Engineer: A proline near the start of a helix marks our site on B0H94_103155, a putative regulatory protein from Salsuginibacillus.

The target, possibly one domain of the protein, is: MNEKPINLGFGNMMPPGRIVSIVNSDSAPTKRLIQEARDRKMLIDVTNGRKTRSIILADSDHVILSAIQPETVAQRLHTTDEEE

The starting 93-residue minibinder is: STVTIELSSGEENEFELIVVIEGPLKNSKNGERVKKEVIVKMPGKDEKVMRRLLKKGLRILKKFLRKNRKRLSPSVIRKLKIGIRHLRIMLAN

Computed backbone of the complex, before any changes:
């Protein structure tokens, strides 16, 4: 299986097939999603203290906060999304 | 397989919703895949526009799952259900 992991920042790698959504808004609806994940202990913060630019939902029901721009994450996902 | 929902700021004061669903069909021996891509743009960048786009995304995922459940692979179905659940959380209240 040759699925290249996606770098979500600072060496935090994620298999591309595990991503369900990418949201780039820092608005009330996204804050609700983040808090819900935090309350469930399913929030993964890989921003390293930098501004959150991407909110990534994984197929494991985790919510991941990344400082990488959502366009960059989406681009990496589209170039590595292969299943045979 | 891919189920992605992208909500981003577009150019010139608009929000853009991109929904991509791609994955294997159930019991496909020829490697057949389903592919659906929907792009919706709305003027404005306030929360009302964002919520409107999220509602459209939710409807798109729910309709696609309902119409295609019998022919979709389990992995695509699971990703659709996860996306639907998270959209509902964002839209709660």
């Amino acid at each position: 299986m040759n699925e290249k992991p996606i770098n979500l920042g600072f060496g935090n790698m994620m298999p591309p097939g595990r991503i369900v959504s990418i949201v780039n808004s820092d608005s009330a609806p996204t804050k609700r999603l983040i808090q819900e994940a935090r309350d469930r202990k399913m929030l993964i913060d890989v921003t390293n203290g930098r501004k959150t630019r991407s909110i990534i939902l994984a197929d494991s029901d985790h919510v991941i906060l990344s400082a990488i721009q959502p366009e960059t994450v989406a681009q990496r996902l589209h170039t590595t999304d292969e299943e045979e | 397989s891919t189920v992605t929902i992208e909500l981003s700021s577009g150019e010139e004061n608009e929000f853009e919703l991109i929904v991509v669903i791609e994955g294997p069909l159930k019991n496909s021996k020829n490697g057949e895949r389903v592919k659906k891509e929907v792009i919706v743009k709305m003027p404005g960048k306030d929360e009302k526009v964002m919520r409107r786009l999220l509602k459209k995304g939710l409807r798109i995922l729910k309709k696609f799952l309902r119409k295609n459940r019998k022919r979709l692979s389990p992995s695509v179905i699971r990703k659709l259900k996860i996306g639907i659940r998270h959209l509902r959380i964002m839209l709660a209240n």

Analyst: Every structure and every shift in binding here comes from computation, not experiment. The binder starts with its first strand paired to target Val20 and Ile22. Its first helix meets that proline, Pro29, and its second covers target Leu33, Leu57 and nearby acidic residues. Substitutions go into the baseline, the best binder so far.

Engineer: What does arginine in place of Lys63 do?

Analyst: It is predicted to be harmless, with no gain, so the baseline stays. Neither side chain reaches steadily from the first helix to the target.

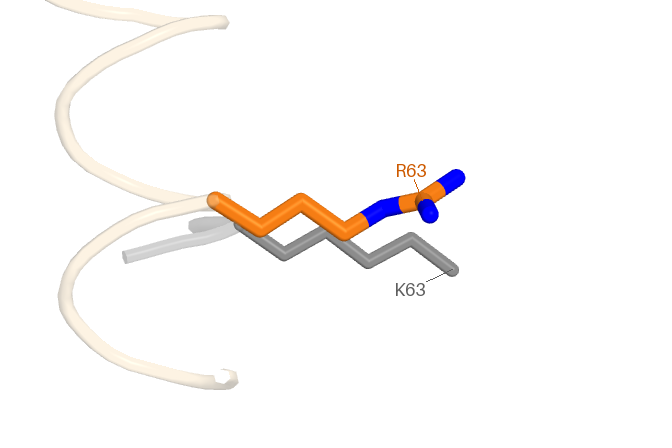
Arginine (orange) in place of Lys63 (gray), with no target residue (blue in other close-ups) near enough to draw. Throughout, dashed lines are the polar contacts of just the one model drawn; the text follows the consensus of the predictions, so the two can differ.

Engineer: And tryptophan in place of Phe15, with lysine in place of Met90?

Analyst: That pair is predicted to be very harmful, leaving no reliable binding pose. Loop residue Phe15 only grazes target Ser25, while Met90, in the second helix, rests on target Pro29 and Leu33. A charge may suit that nonpolar patch poorly, but either substitution could be responsible.

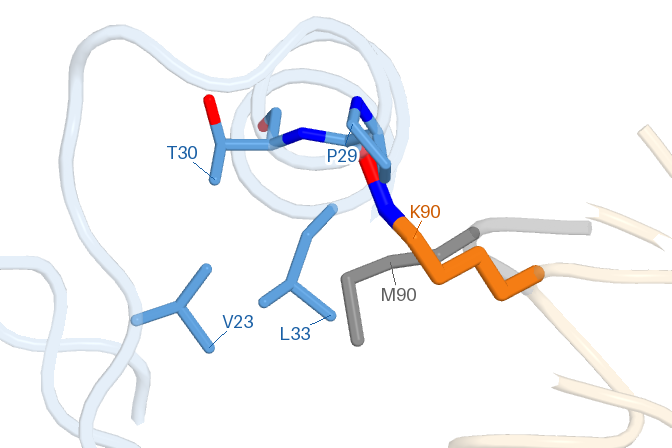
Lysine in place of Met90, near target Pro29 and Leu33.

Engineer: How about lysine in place of Arg85?

Analyst: The prediction is neutral. On the second helix, arginine forms salt bridges with target Glu36 and Asp61. Lysine keeps the Asp61 bridge, which appears sufficient.

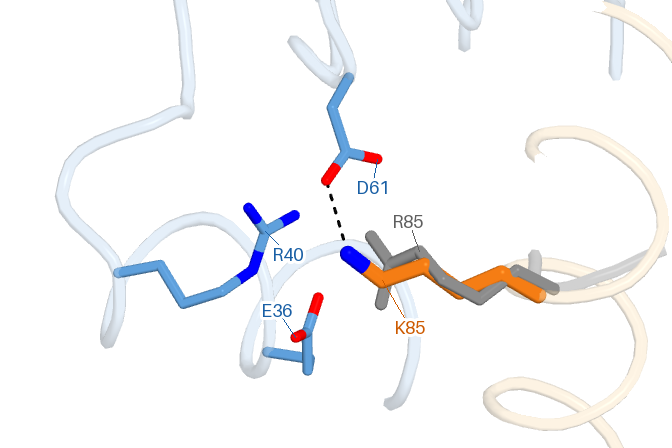
Lysine in place of Arg85, with target Glu36, Arg40 and Asp61.

Engineer: Isoleucine in place of Thr4, plus glutamate in place of Ala92?

Analyst: Together they are predicted to be harmless. First-strand position 4 still touches target Leu77. Loop position 92 hydrogen-bonds to target Arg32 through its backbone, which glutamate also supplies.

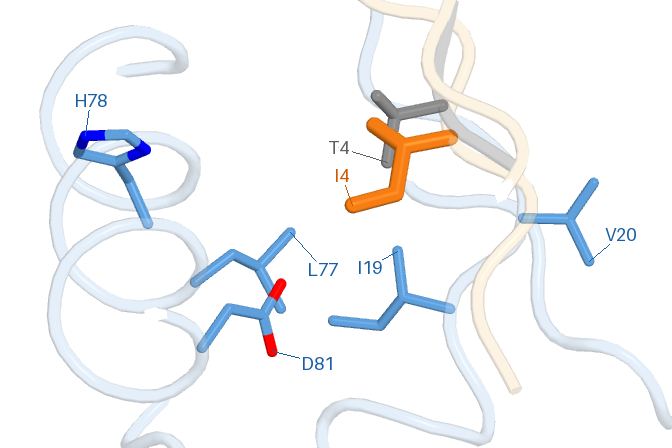
Isoleucine in place of Thr4, near target Val20 and Leu77.

Engineer: Take proline in place of Ser1, phenylalanine in place of Leu7, tyrosine in place of His86 and valine in place of Ile89.

Analyst: The predicted effect is negligible, so the starting design remains the baseline. In the second helix, Tyr86 adds contacts with target Arg40 and Val63, while the smaller Val89 loses target Arg32. Position 7 loses its backbone bond to target Ile22, and Pro1 makes no lasting contact. Gains and losses may cancel.

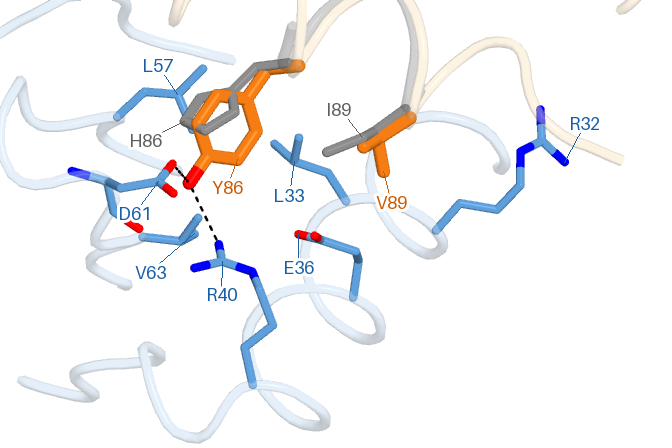
Tyrosine in place of His86 and valine in place of Ile89, near target Leu33, Arg40 and Asp61.

Engineer: What about leucine in place of Met50?

Analyst: It is predicted to be helpful and joins the baseline. In the first helix, methionine lies against target Ser25, Ser27 and Pro29, whereas leucine keeps only the proline. Binder Glu6 gains a hydrogen bond to target His78, and binder Thr2 loses one to target Asp81. These contacts don't clearly explain the gain.

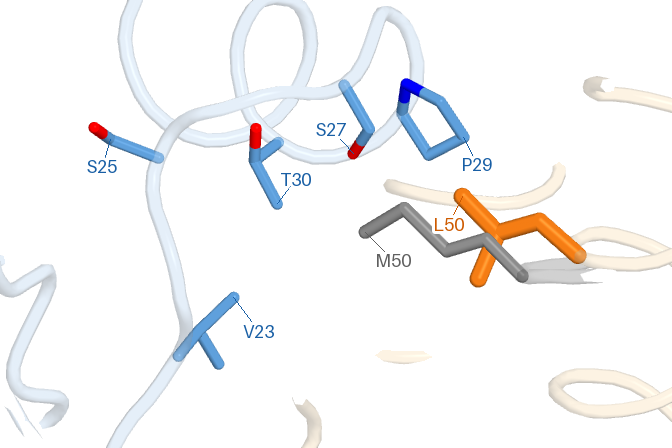
Leucine in place of Met50, beside target Ser25, Ser27 and Pro29.

Engineer: And asparagine in place of His86?

Analyst: This is predicted to be harmless, and the baseline keeps histidine. Both polar side chains touch target Leu33 and Leu57 and hydrogen-bond to Asp61.

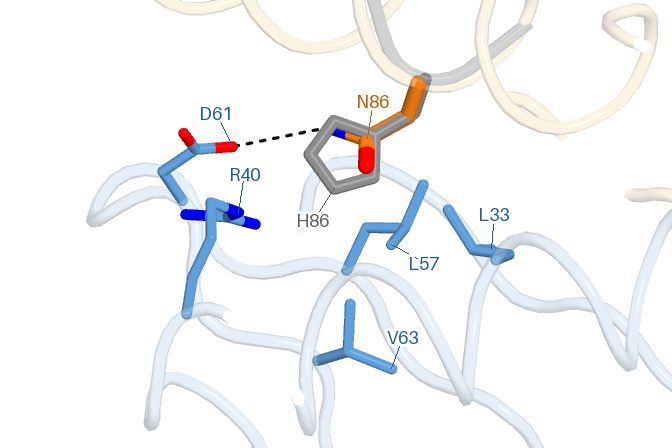
Asparagine in place of His86, with target Leu33, Leu57 and Asp61.

Engineer: Methionine in place of Arg85?

Analyst: It is predicted to be severely harmful, and no dependable pose emerges. Methionine cannot form arginine's salt bridges to target Glu36 and Asp61. Since lysine is tolerated, positive charge is probably what counts.

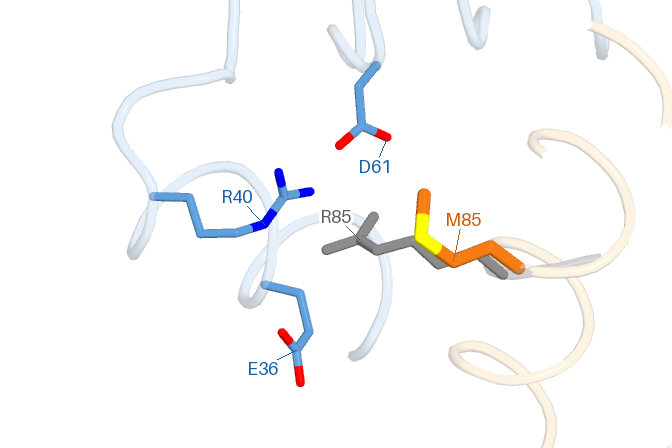
Methionine in place of Arg85, near target Glu36, Arg40 and Asp61.

Engineer: Consider methionine in place of Thr4, valine in place of Glu47, asparagine in place of Lys79 and valine in place of Ile89.

Analyst: The set is predicted to be very harmful, with the binder's placement uncertain. In the baseline, first-helix Glu47 pairs with target Arg32, and second-helix Lys79 bonds to the backbone of target Gly17. Losing either could matter, especially as Val89 and a nonpolar position 4 are tolerated in earlier designs, but no cause is isolated.

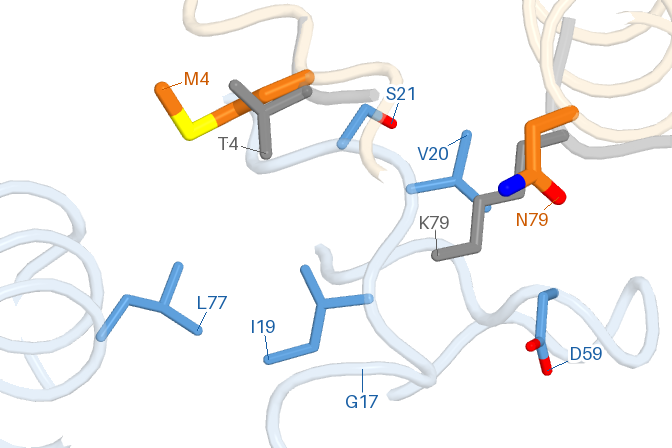
Methionine in place of Thr4 and asparagine in place of Lys79, near target Gly17, Asp59 and Leu77.

Engineer: What about alanine in place of Ser8, with histidine in place of Leu50?

Analyst: They are predicted to be very helpful, giving a new baseline. Loop position 8 loses a faint touch on target Asn24, position 50 leaves target Pro29, and the binder shifts. Its Ile5 stops pairing with the target strand, its second-strand Glu16 pairs with the backbone of target Asn24, and its Phe15 settles on target Val23 and Thr30. The gain may come from that rearrangement, though neither substitution can be credited alone.

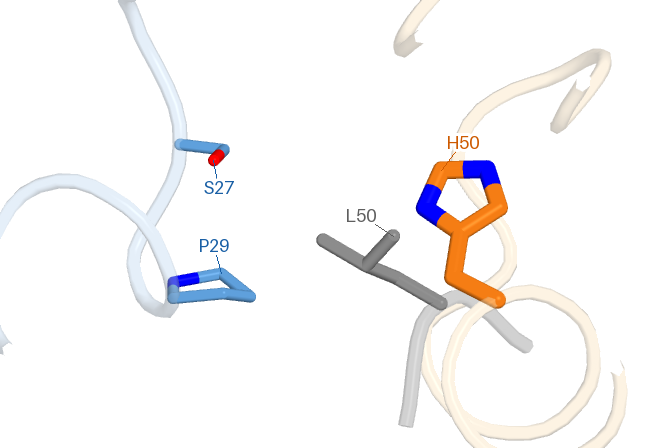
Histidine in place of Leu50, near target Ser27 and Pro29.

Engineer: Take serine in place of Thr2, phenylalanine in place of Glu16, methionine in place of His50 and asparagine in place of His86.

Analyst: The combination is predicted to be helpful, and all four carry forward. Phe16 keeps the backbone pairing and adds packing against target Val23 and Ser27, while Met50 regains target Pro29. Asn86 stays on the target leucines but lacks the Asp61 bond, and position 2 still has no stable contact. Added nonpolar packing plausibly explains the shared gain.

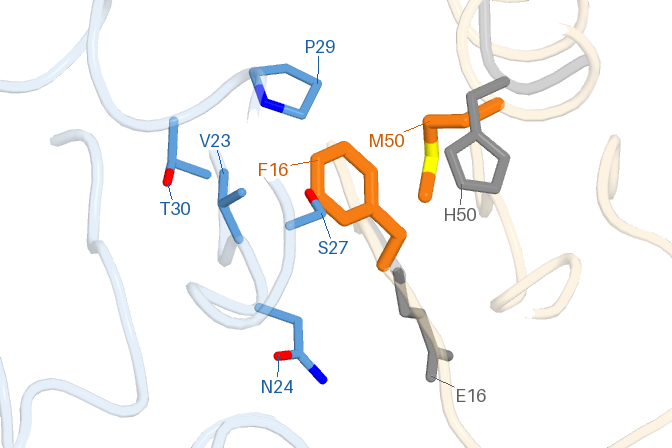
Phenylalanine in place of Glu16 and methionine in place of His50, near target Val23, Ser27 and Pro29.

Engineer: How about serine in place of Lys79, arginine in place of Ile82, glutamine in place of Asn86 and tyrosine in place of Ile89?

Analyst: That is predicted to be highly harmful, with no trustworthy pose. These positions form the second helix's face against target Val20, Leu33, Leu57 and Asp59. Three larger side chains may crowd it, and serine probably cannot reach target Gly17.

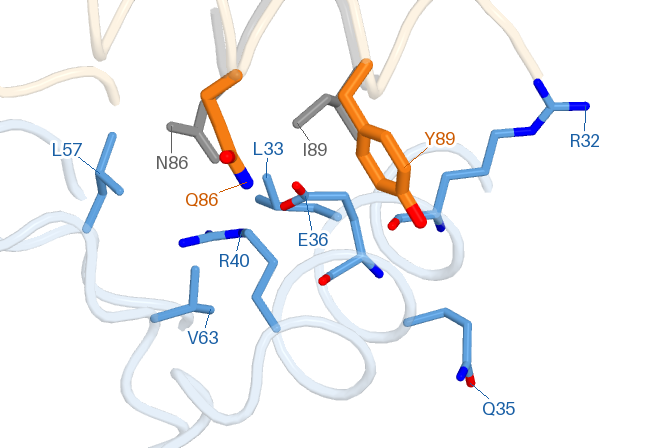
Tyrosine in place of Ile89 and glutamine in place of Asn86, overlaid on the earlier pose near target Leu33, Glu36 and Leu57.

Engineer: Glutamate in place of Lys79, with tyrosine in place of Asn86?

Analyst: The predicted effect is very harmful, and the complex cannot be modelled reliably. Tyr86 is tolerated in a design before the shift, so suspicion leans toward Glu79. It cannot donate lysine's hydrogen bond to target Gly17, and target Asp59 may repel it.

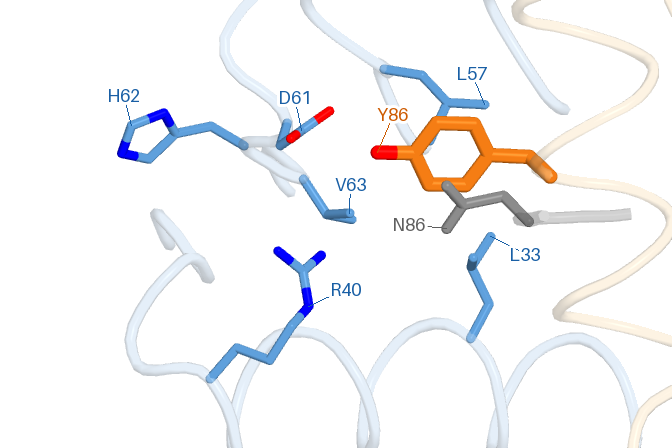
Tyrosine in place of Asn86, near target Leu33, Leu57 and Asp61.

Engineer: And valine in place of Ile82?

Analyst: Removing that one carbon is predicted to be very harmful. Isoleucine lies against target Leu57, Asp59 and Asp61, whereas valine meets Val20 and Asp59. Binder Arg78 also loses its bond to the Asp59 backbone. Valine may underfill the space.

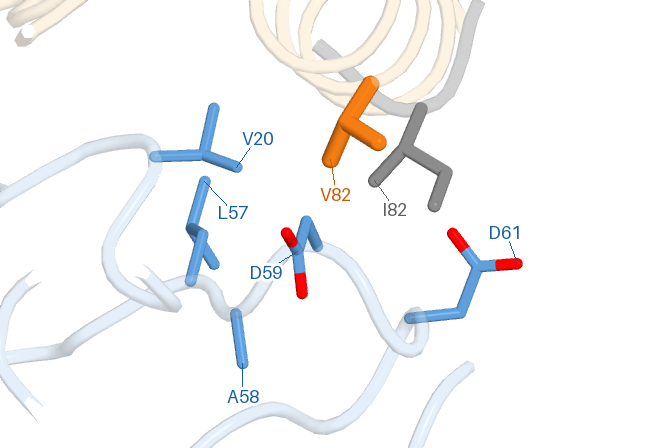
Valine in place of Ile82, among target Val20, Leu57, Asp59 and Asp61.

Engineer: What does tyrosine in place of Phe64 do?

Analyst: It is predicted to be strongly harmful. Neither ring on the first helix contacts the target steadily, though binder Ile82 moves from target Leu57 to Val20. The hydroxyl might disturb the binder's own packing, but the contacts don't settle it.

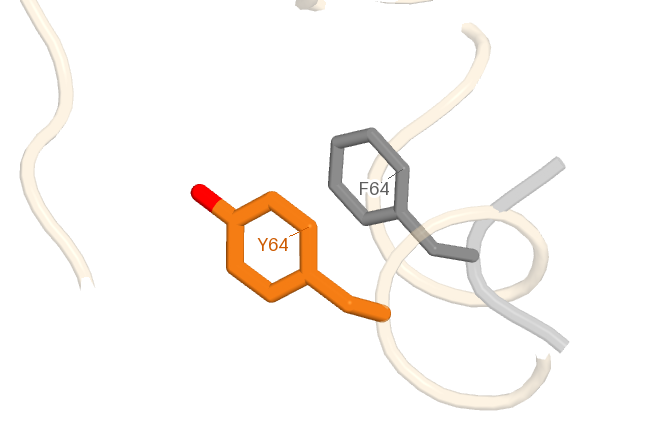
Tyrosine in place of Phe64, with no target residue close enough to show.

Engineer: Consider leucine in place of Val19, glutamine in place of Met42, leucine in place of Glu47 and tryptophan in place of Asn93.

Analyst: These are predicted to be harmful together, so the baseline stands. Second-strand Leu19 adds contact with target Val20, Leu47 grazes target Pro29, and loop position 42 leaves target Asn24. Terminal Trp93 leans on target Arg32 but loses the backbone bond there. No single contact explains the decline.

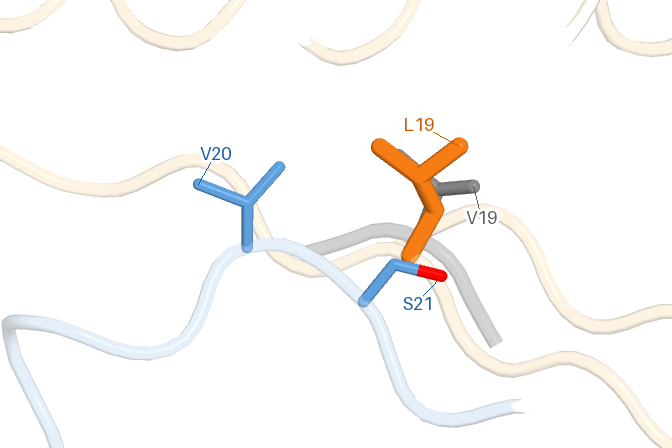
Leucine in place of Val19, beside target Val20 and Ser21.

Engineer: Which design comes out best?

Analyst: The one with serine in place of Thr2, alanine in place of Ser8, phenylalanine in place of Glu16 and asparagine in place of His86, with Met50 restored. It is predicted to bind far better than the start: SSVTIELASGEENEFFLIVVIEGPLKNSKNGERVKKEVIVKMPGKDEKVMRRLLKKGLRILKKFLRKNRKRLSPSVIRKLKIGIRNLRIMLAN

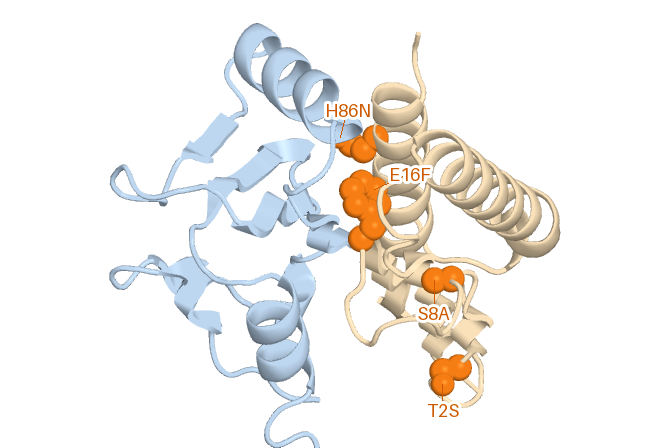
The final complex, with the target pale blue, the binder pale orange and side chains differing from the start as orange spheres.

Engineer: So what does this target want?

Analyst: The predictions favor a strand and a helix working together. Binder Phe16, Ile18 and Val20 pair by backbone with target Asn24, Ile22 and Val20. Nonpolar side chains flank that pairing: binder Phe15 on target Ile22 and Pro70, Phe16 on target Val23, and Met50 on target Pro29.

On the binder's second helix, they favor isoleucine at 82, a positive charge at 85, probably lysine at 79, and nonpolar residues at 89 and 90 over target Leu33. Position 86 is more forgiving, accepting histidine or asparagine. They argue against shortening Ile82, neutralizing position 85 or adding a hydroxyl to Phe64, and, less certainly, against an acid at 79 or a charge at 90.